# Fitting a minibinder to an Hcy-binding domain-containing protein

The chemical problem at this site was how to cover exposed hydrophobic side chains on a surface crowded with positive charge. Aromatic rings lay among lysines and an arginine, whose long stems can make nonpolar contacts but whose charged tips need water or a polar partner. The target was an Hcy-binding domain-containing protein from the Bacteroidota/Chlorobiota group, and the sequence used may represent a single domain.

Target sequence: MTKIMSFNIFTFARKINRPLLLDGAMGSLLQQKGIKSEGELWTAKANLKNPEVVYDIHLSYIKAGADIITTNTFRTNPVAVNSQSKIKFEKLVKASVQLAKDAAKGQNVLIAGSNAPAEDCYQVERRISKKELERNHKRHIDELTKNECDFVLNETQSHFDEIKIICDYCYSKNVPFVISLLVNEKLTLLSGENILEVLKYLLNRSPLCIGFNCITPKVFRKIFFKLNLDYNWGMYLNLGGGKYHDKKFNTSLSPINYAKIITNYLNERPSFVGGCCGSNPNHIKKLRQVLDGKLNN

Starting 73-residue minibinder: MKLSQIRLLMELLDNLSKSVWNDFVALKKNFPPDEPIVEKLAEAFIDSLEEFEKIYEELEEAEKEQEEKEAAQ

Predicted complex (target, then binder):
Amino acid sequence: MTKIMSFNIFTFARKINRPLLLDGAMGSLLQQKGIKSEGELWTAKANLKNPEVVYDIHLSYIKAGADIITTNTFRTNPVAVNSQSKIKFEKLVKASVQLAKDAAKGQNVLIAGSNAPAEDCYQVERRISKKELERNHKRHIDELTKNECDFVLNETQSHFDEIKIICDYCYSKNVPFVISLLVNEKLTLLSGENILEVLKYLLNRSPLCIGFNCITPKVFRKIFFKLNLDYNWGMYLNLGGGKYHDKKFNTSLSPINYAKIITNYLNERPSFVGGCCGSNPNHIKKLRQVLDGKLNN
Amino acid sequence: MKLSQIRLLMELLDNLSKSVWNDFVALKKNFPPDEPIVEKLAEAFIDSLEEFEKIYEELEEAEKEQEEKEAAQ
Repeated sequence: MTKIMSFNIFTFARKINRPLLLDGAMGSLLQQKGIKSEGELWTAKANLKNPEVVYDIHLSYIKAGADIITTNTFRTNPVAVNSQSKIKFEKLVKASVQLAKDAAKGQNVLIAGSNAPAEDCYQVERRISKKELERNHKRHIDELTKNECDFVLNETQSHFDEIKIICDYCYSKNVPFVISLLVNEKLTLLSGENILEVLKYLLNRSPLCIGFNCITPKVFRKIFFKLNLDYNWGMYLNLGGGKYHDKKFNTSLSPINYAKIITNYLNERPSFVGGCCGSNPNHIKKLRQVLDGKLNN
Repeated sequence: MKLSQIRLLMELLDNLSKSVWNDFVALKKNFPPDEPIVEKLAEAFIDSLEEFEKIYEELEEAEKEQEEKEAAQ
């Protein structure tokens, strides 16, 4: 079992130079369908109030050719839920994972359990105690794992102490995980550490893959220029020039234009690619067509 | 502008974008990334690529408008 358990699908994807295709945005699509953002919960309550819409979005990404769909659990963590609602966070997580599993039934699709920062992902200053931060991530990761996500996607992470809590826990508990970073244009986390220091730590915690998300193509070009990408890596970028705090992203990149940007990186052997804020199934469909065309050469 | 002319401009821009990207990667592979002139040149490539993306969006919008015009005839 231990030697068989060393198999990593992201390593295989990188080896054959066919990245896994992660889905795109959930929250913005829910809002387009009339589901309102509810403060710190964003669109998490849709898991219970509008399960048919969440399911249909998952199915649309699967039909677009995603290899991985992401649960609507970005804001179902205990810190976010307890601040805004009497609903138990476990109920929101269970509902979300079940909707993703139902959409993926009979399909060759992996389920990524989204685990975002405990507080607002653009927040620089920490307002909760270290003990509360630890409890938040342990409980959220455990609930995602209990409900049988294929791996935990620790996304949009930008505080090194929080990253250490997450990655140390996943490592100590043998939880399969991806860690995906929000990095500013100065190549630092919001907590101030240089990305090269952060990457050195991460490579000692056995993530399935290291990602970059919630950043623009321009910012990622700056990061890429400074990095030696000789490990399992992936990206899913923002399609607009807007800031997250604006609550609106100007979707400025067409499916074709975004696919051209991603195609530039294929010679660098990413393990996965996808779309972040402002993306939709048309972006994923075009990416799938590009990936399938490349392999047929 | 005719549909064929819009599409020719899109192709010319795509070729230019690929050439700039290839030079950007060559810069990364062959020069120290912390050297100030290398950083300055890398920033120029990055700014150019972003501008090409914006122009491509404008051309796609023009293409869509022209397609709708021709479909309404």

All structures and outcomes here were computed, so the rankings reflect predictions and not measured affinities.

In the starting model, binder W21 and F24 on helix 1 lay against target R221 and F224, while side chains from both helices and the connecting loop surrounded target F225. Binder helix 2 ran past target K218 and R221 toward S254 and N257. Each mutant was compared with the parent, meaning the best design up to that point, and every change was made in the binder.

## V38→M

V38→M ranked lower than the parent and was dropped. The valine, early in helix 2, had rested against target F225, whereas methionine only grazed the ring. A compact, branched side chain probably suited this space better than a longer, flexible one.

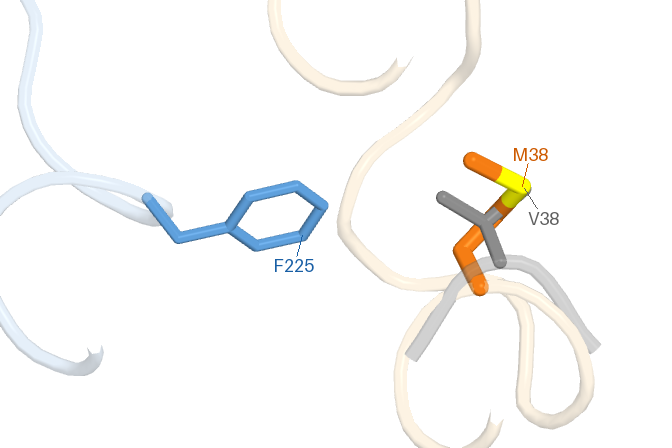
Binder V38→M beside target F225, with the old side chain in gray, the new one in orange and the target in blue. Throughout, dashed lines are the polar contacts of just the one model drawn; some don't hold up in repeat predictions, and the text doesn't count them.

## E43→D + E50→D

Predicted binding improved with E43→D + E50→D, and this mutant became the parent. Both changes shortened an acidic side chain on helix 2. Binder E43 had made no consistent target contact, and D43 just brushed target K222. Binder D50 stayed against target K218 but lacked the salt bridge that E50 had formed with it.

These contacts did not readily explain the gain, and neither change was tested alone, so the credit belonged to the pair.

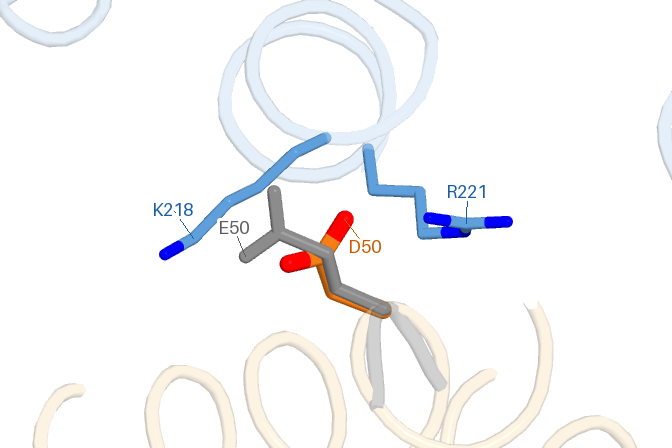
Binder E50→D with target K218 and R221.

## D14→E

D14→E left predicted binding essentially unchanged. On helix 1, the aspartate had formed a salt bridge with target K260. Glutamate kept that bridge and also lay along the lysine side chain. Either acid apparently reached the charge well enough, and the parent retained D14.

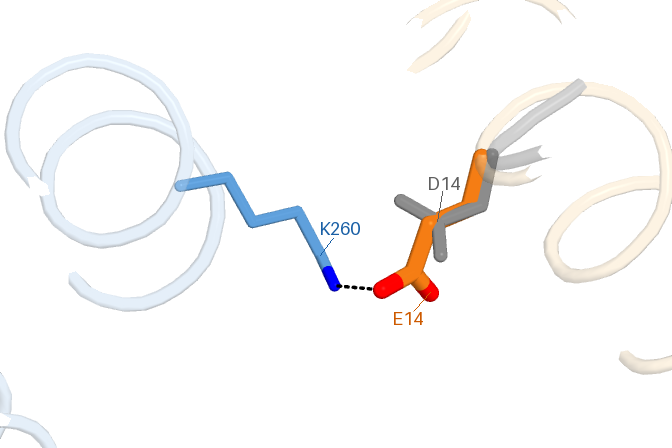
Binder D14→E beside target K260.

## K28→I + V38→M

The combination K28→I + V38→M ranked far lower and was discarded. Binder K28, on helix 1, had leaned against target F224 and F225 while hydrogen bonding to the backbone of target L227. Isoleucine preserved the aromatic contacts but had no side-chain donor for that bond, and M38 again made only glancing contact with target F225.

Elsewhere, binder F24 lost contact with target R221, binder L27 with target F225, and binder D34 no longer formed its salt bridge with target K226. A new bridge from binder K29 to target E268 did not make up the difference. Since V38→M had already been unfavorable alone, the drop could not be assigned wholly to K28→I.

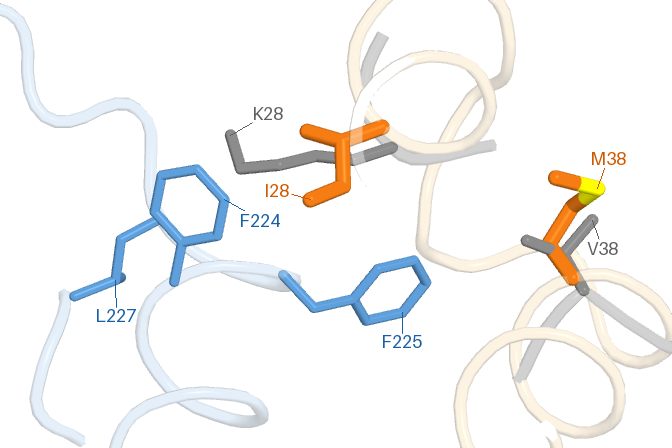
Binder K28→I + V38→M with target F224, F225 and L227.

## L27→Y

With L27→Y, predicted binding was reduced, so leucine stayed. Both side chains sat against target F225 from helix 1, and the contacts alone did not account for the result. One possibility was that the larger, rigid ring and its hydroxyl fitted less comfortably among the other binder residues around that phenylalanine.

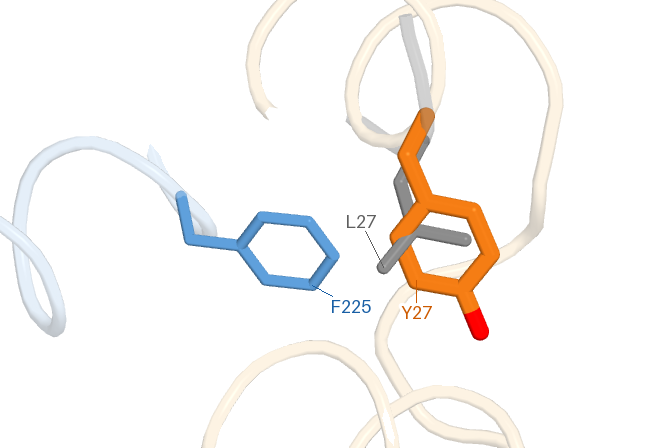
Binder L27→Y next to target F225.

## D47→E

D47→E ranked level with the parent and was not adopted. Either acid at this helix 2 position formed a salt bridge with target K218, although neighboring binder I46 lost its contact with that lysine in the mutant. The flexible lysine could probably accommodate both lengths.

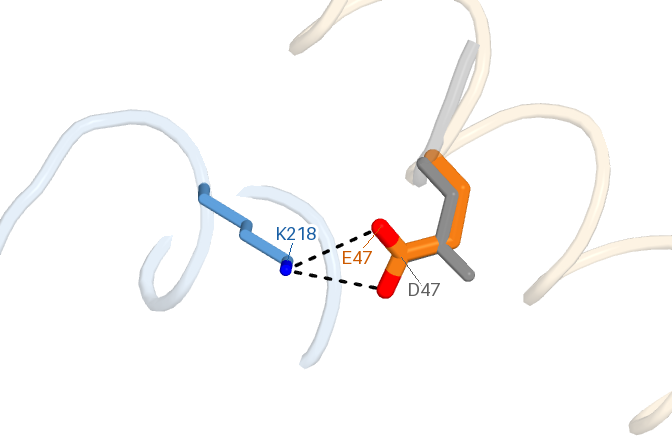
Binder D47→E beside target K218.

## E53→D

E53→D ranked higher and was carried forward alongside D43 and D50. Before and after the change, this helix 2 residue formed a salt bridge with target R221, contacted target I261 and hydrogen bonded through its own backbone to target N257.

With the same partners on both sides of the comparison, the cause was uncertain. Aspartate has one fewer rotatable bond than glutamate, so it may have held the same charge in a better-defined position or fitted the space more neatly.

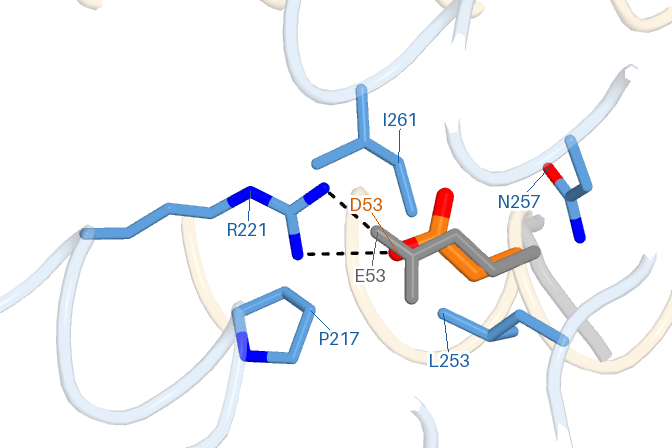
Binder E53→D among target P217, R221, L253, N257 and I261.

## D47→E + E60→Y

Predicted binding was about the same after D47→E + E60→Y, and the parent stood. Binder E47 again kept the salt bridge to target K218, while binder I46 again lost contact with that residue. Farther along helix 2, Y60 gave up the glutamate's hydrogen bond to target S254 and instead rested on target S254 and I256. The added surface contact may have roughly offset the lost polar one.

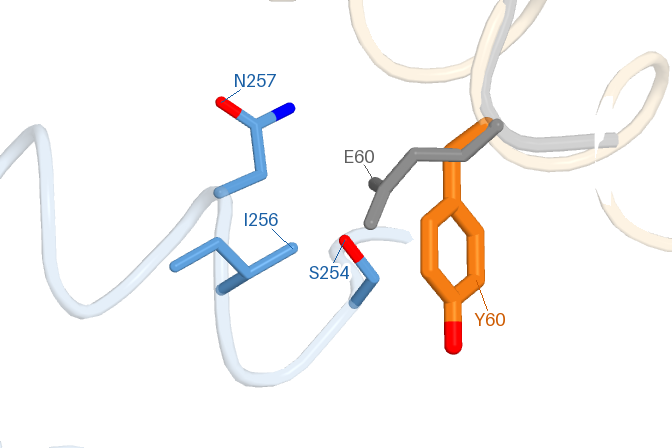
Binder E60→Y with target S254, I256 and N257.

## D50→R + K54→E

D50→R + K54→E sharply reduced predicted binding, and neither change was kept. Both reversed a charge on helix 2. Where D50 had sat against target K218, arginine only skimmed target K218 and R221. Binder position 54 had no lasting target contact as either residue, but nearby binder E57 lost a hydrogen bond to target S254.

Repulsion between the new arginine and the basic target patch was a plausible cause, though the paired changes left a contribution from K54→E open.

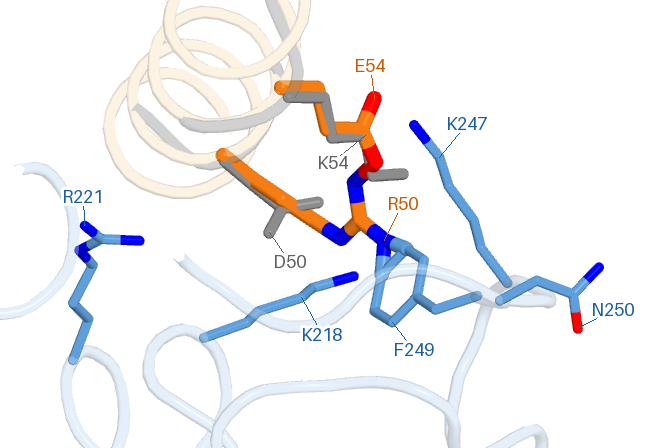
Binder D50→R + K54→E with target K218, R221, K247, F249 and N250.

## E60→D

E60→D made no appreciable difference to the ranking, and E60 remained. The shorter acid lost the hydrogen bond to target S254 and came only into light contact with target S254 and I256. Together with the earlier tyrosine mutant, this suggested that the bond from this end of helix 2 contributed little.

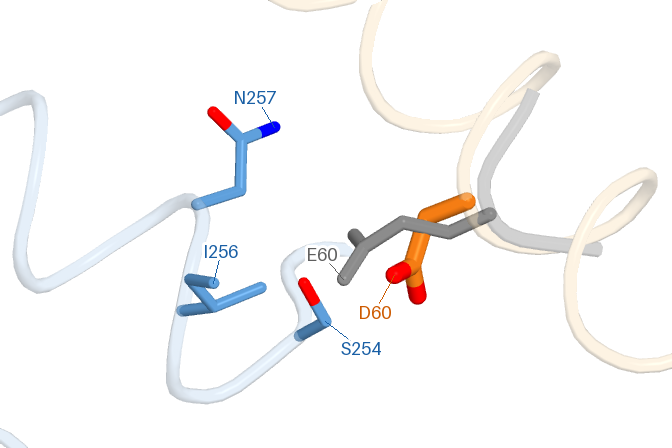
Binder E60→D near target S254, I256 and N257.

## K28→E

K28→E ranked far below the parent and was rejected. In the parent, the lysine lay across target F224 and F225 and hydrogen bonded to the backbones of target F224 and L227. The mutant could not be placed reliably on the target, so its contacts could not be interpreted.

The likely problem followed from the parent's chemistry. Backbone carbonyl oxygens accept hydrogen bonds from a lysine ammonium group, whereas a carboxylate cannot donate them and brings negative charge toward those oxygens. An acid could therefore be a poor match locally, even at a largely basic site.

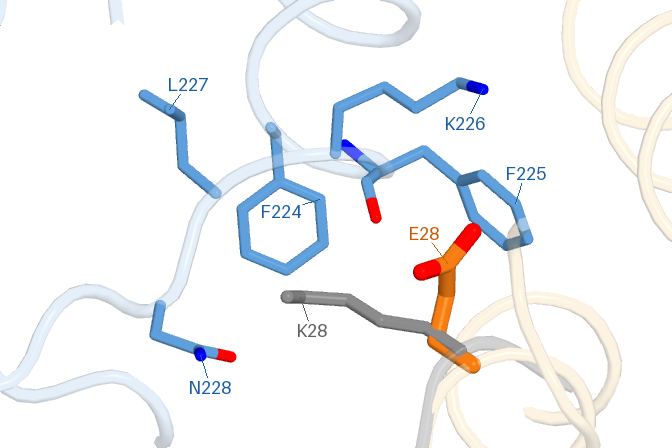
Binder K28→E, overlaid on the parent's pose, with target F224, F225, K226, L227 and N228.

## P33→S + E39→L

The mutant carrying P33→S + E39→L roughly tied with the parent, which was retained. In the loop, serine reproduced the proline's contact with target F225 and its main-chain hydrogen bond to target K226. On helix 2, L39 settled against target F225 in place of the contact and salt bridge that E39 had made with target K226. Binder D34 also lost its bridge to that lysine.

Either these salt bridges were worth little, as is common for solvent-exposed ion pairs, or the new hydrophobic contact compensated for them.

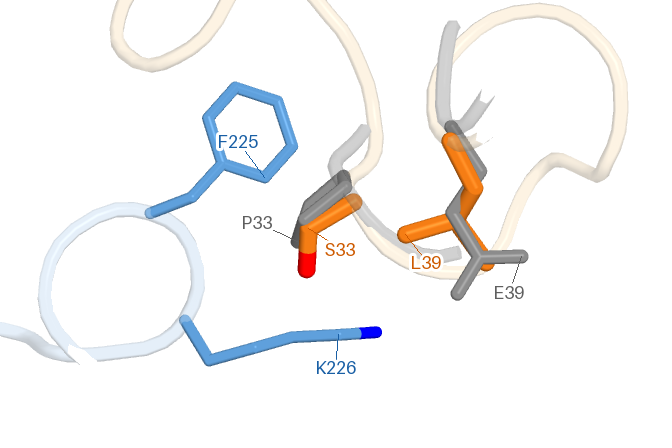
Binder P33→S + E39→L beside target F225 and K226.

## Y56→F

Predicted binding held steady with Y56→F, and the change was not carried forward. Both rings lay against target I256, N257 and K260 from helix 2. The ring itself seemed to supply the useful contact, with little added by the tyrosine hydroxyl.

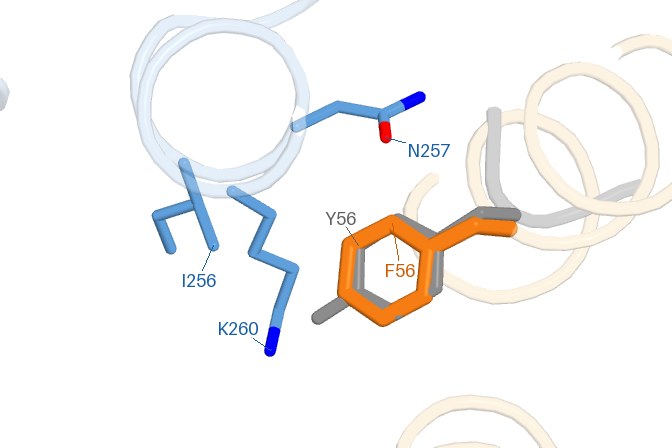
Binder Y56→F with target I256, N257 and K260.

## P33→D

P33→D ranked about the same as the parent, so proline stayed. Aspartate preserved the contact with target F225 and the backbone hydrogen bond to target K226. It also pressed against that lysine, while binder D34 lost its salt bridge there. A bond made through the binder's main chain need not depend on the side chain, which may explain why proline, serine and aspartate were all accommodated.

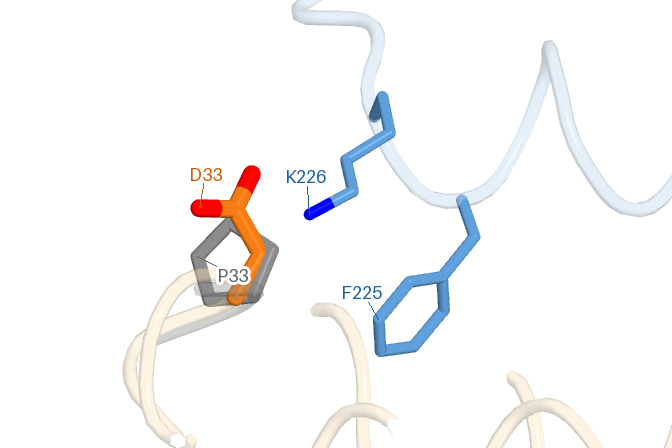
Binder P33→D next to target F225 and K226.

## K28→T + L49→Q

K28→T + L49→Q reduced predicted binding and was set aside. Threonine still touched target F224 and F225 but made none of the lysine's hydrogen bonds to the target backbone, presumably because its hydroxyl could not reach. On helix 2, glutamine maintained the leucine's contact with target R221. Binder F24 lost contact with that arginine, and binder D34 lost its bridge to target K226.

The effect of L49→Q could not be separated out. Still, every mutant that replaced binder K28 ranked lower, consistent with a need for a long side chain ending in a hydrogen-bond donor.

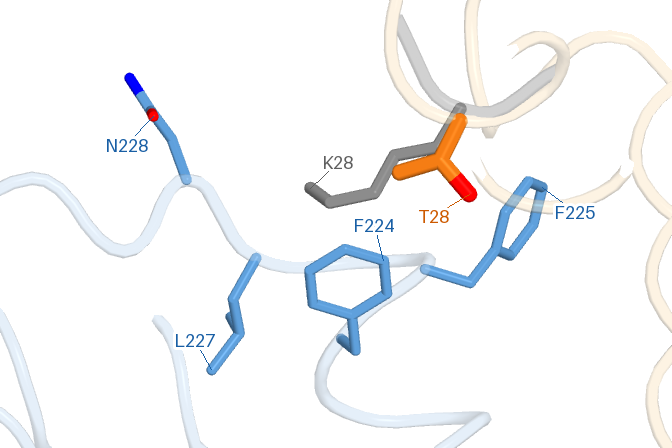
Binder K28→T with target F224, F225, L227 and N228.

## The final design: E43→D + E50→D + E53→D

The best design differed from the start by three glutamate-to-aspartate changes on helix 2. It ranked higher than the starting design, and its interface was predicted with confidence.

Final sequence: MKLSQIRLLMELLDNLSKSVWNDFVALKKNFPPDEPIVEKLADAFIDSLDEFDKIYEELEEAEKEQEEKEAAQ

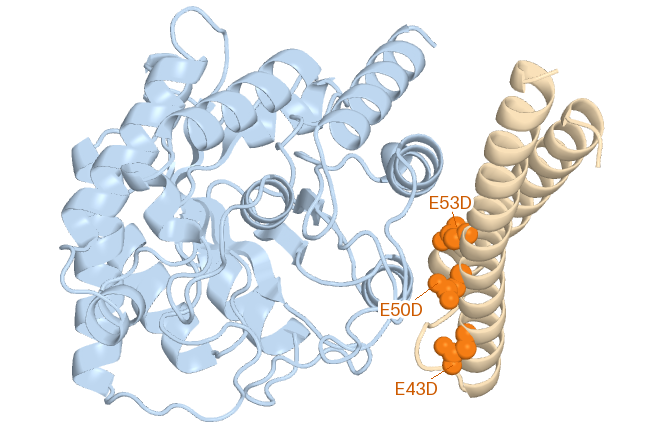
The final complex, with the target in pale blue, the binder in pale orange and the side chains that differ from the start as orange spheres.

## What this target wants from a binder

Around target F224 and F225, the predictions favored a close-fitting hydrophobic cluster, with binder L27 preferred to tyrosine and V38 to methionine. They also favored lysine at binder position 28, where its stem met the aromatic residues and its tip reached the target backbone. Binder W21, F24, A42 and I46 supplied further nonpolar contacts, and E57 hydrogen bonded to target S254 and N257, but these positions were never varied.

Along target K218, R221 and K222, the predictions favored an acidic face on helix 2, with aspartate at binder position 53 and, as a pair, at 43 and 50. Either acid served at binder positions 14 and 47, and either tyrosine or phenylalanine at 56. Positions 33, 39 and 60 tolerated the changes tried without any predicted gain.

The predictions argued against replacing binder K28, especially with an acid, and against the larger side chains tried at 27 and 38. On the evidence of a paired change, they also cautioned against putting a positive charge at binder position 50, opposite target K218 and R221.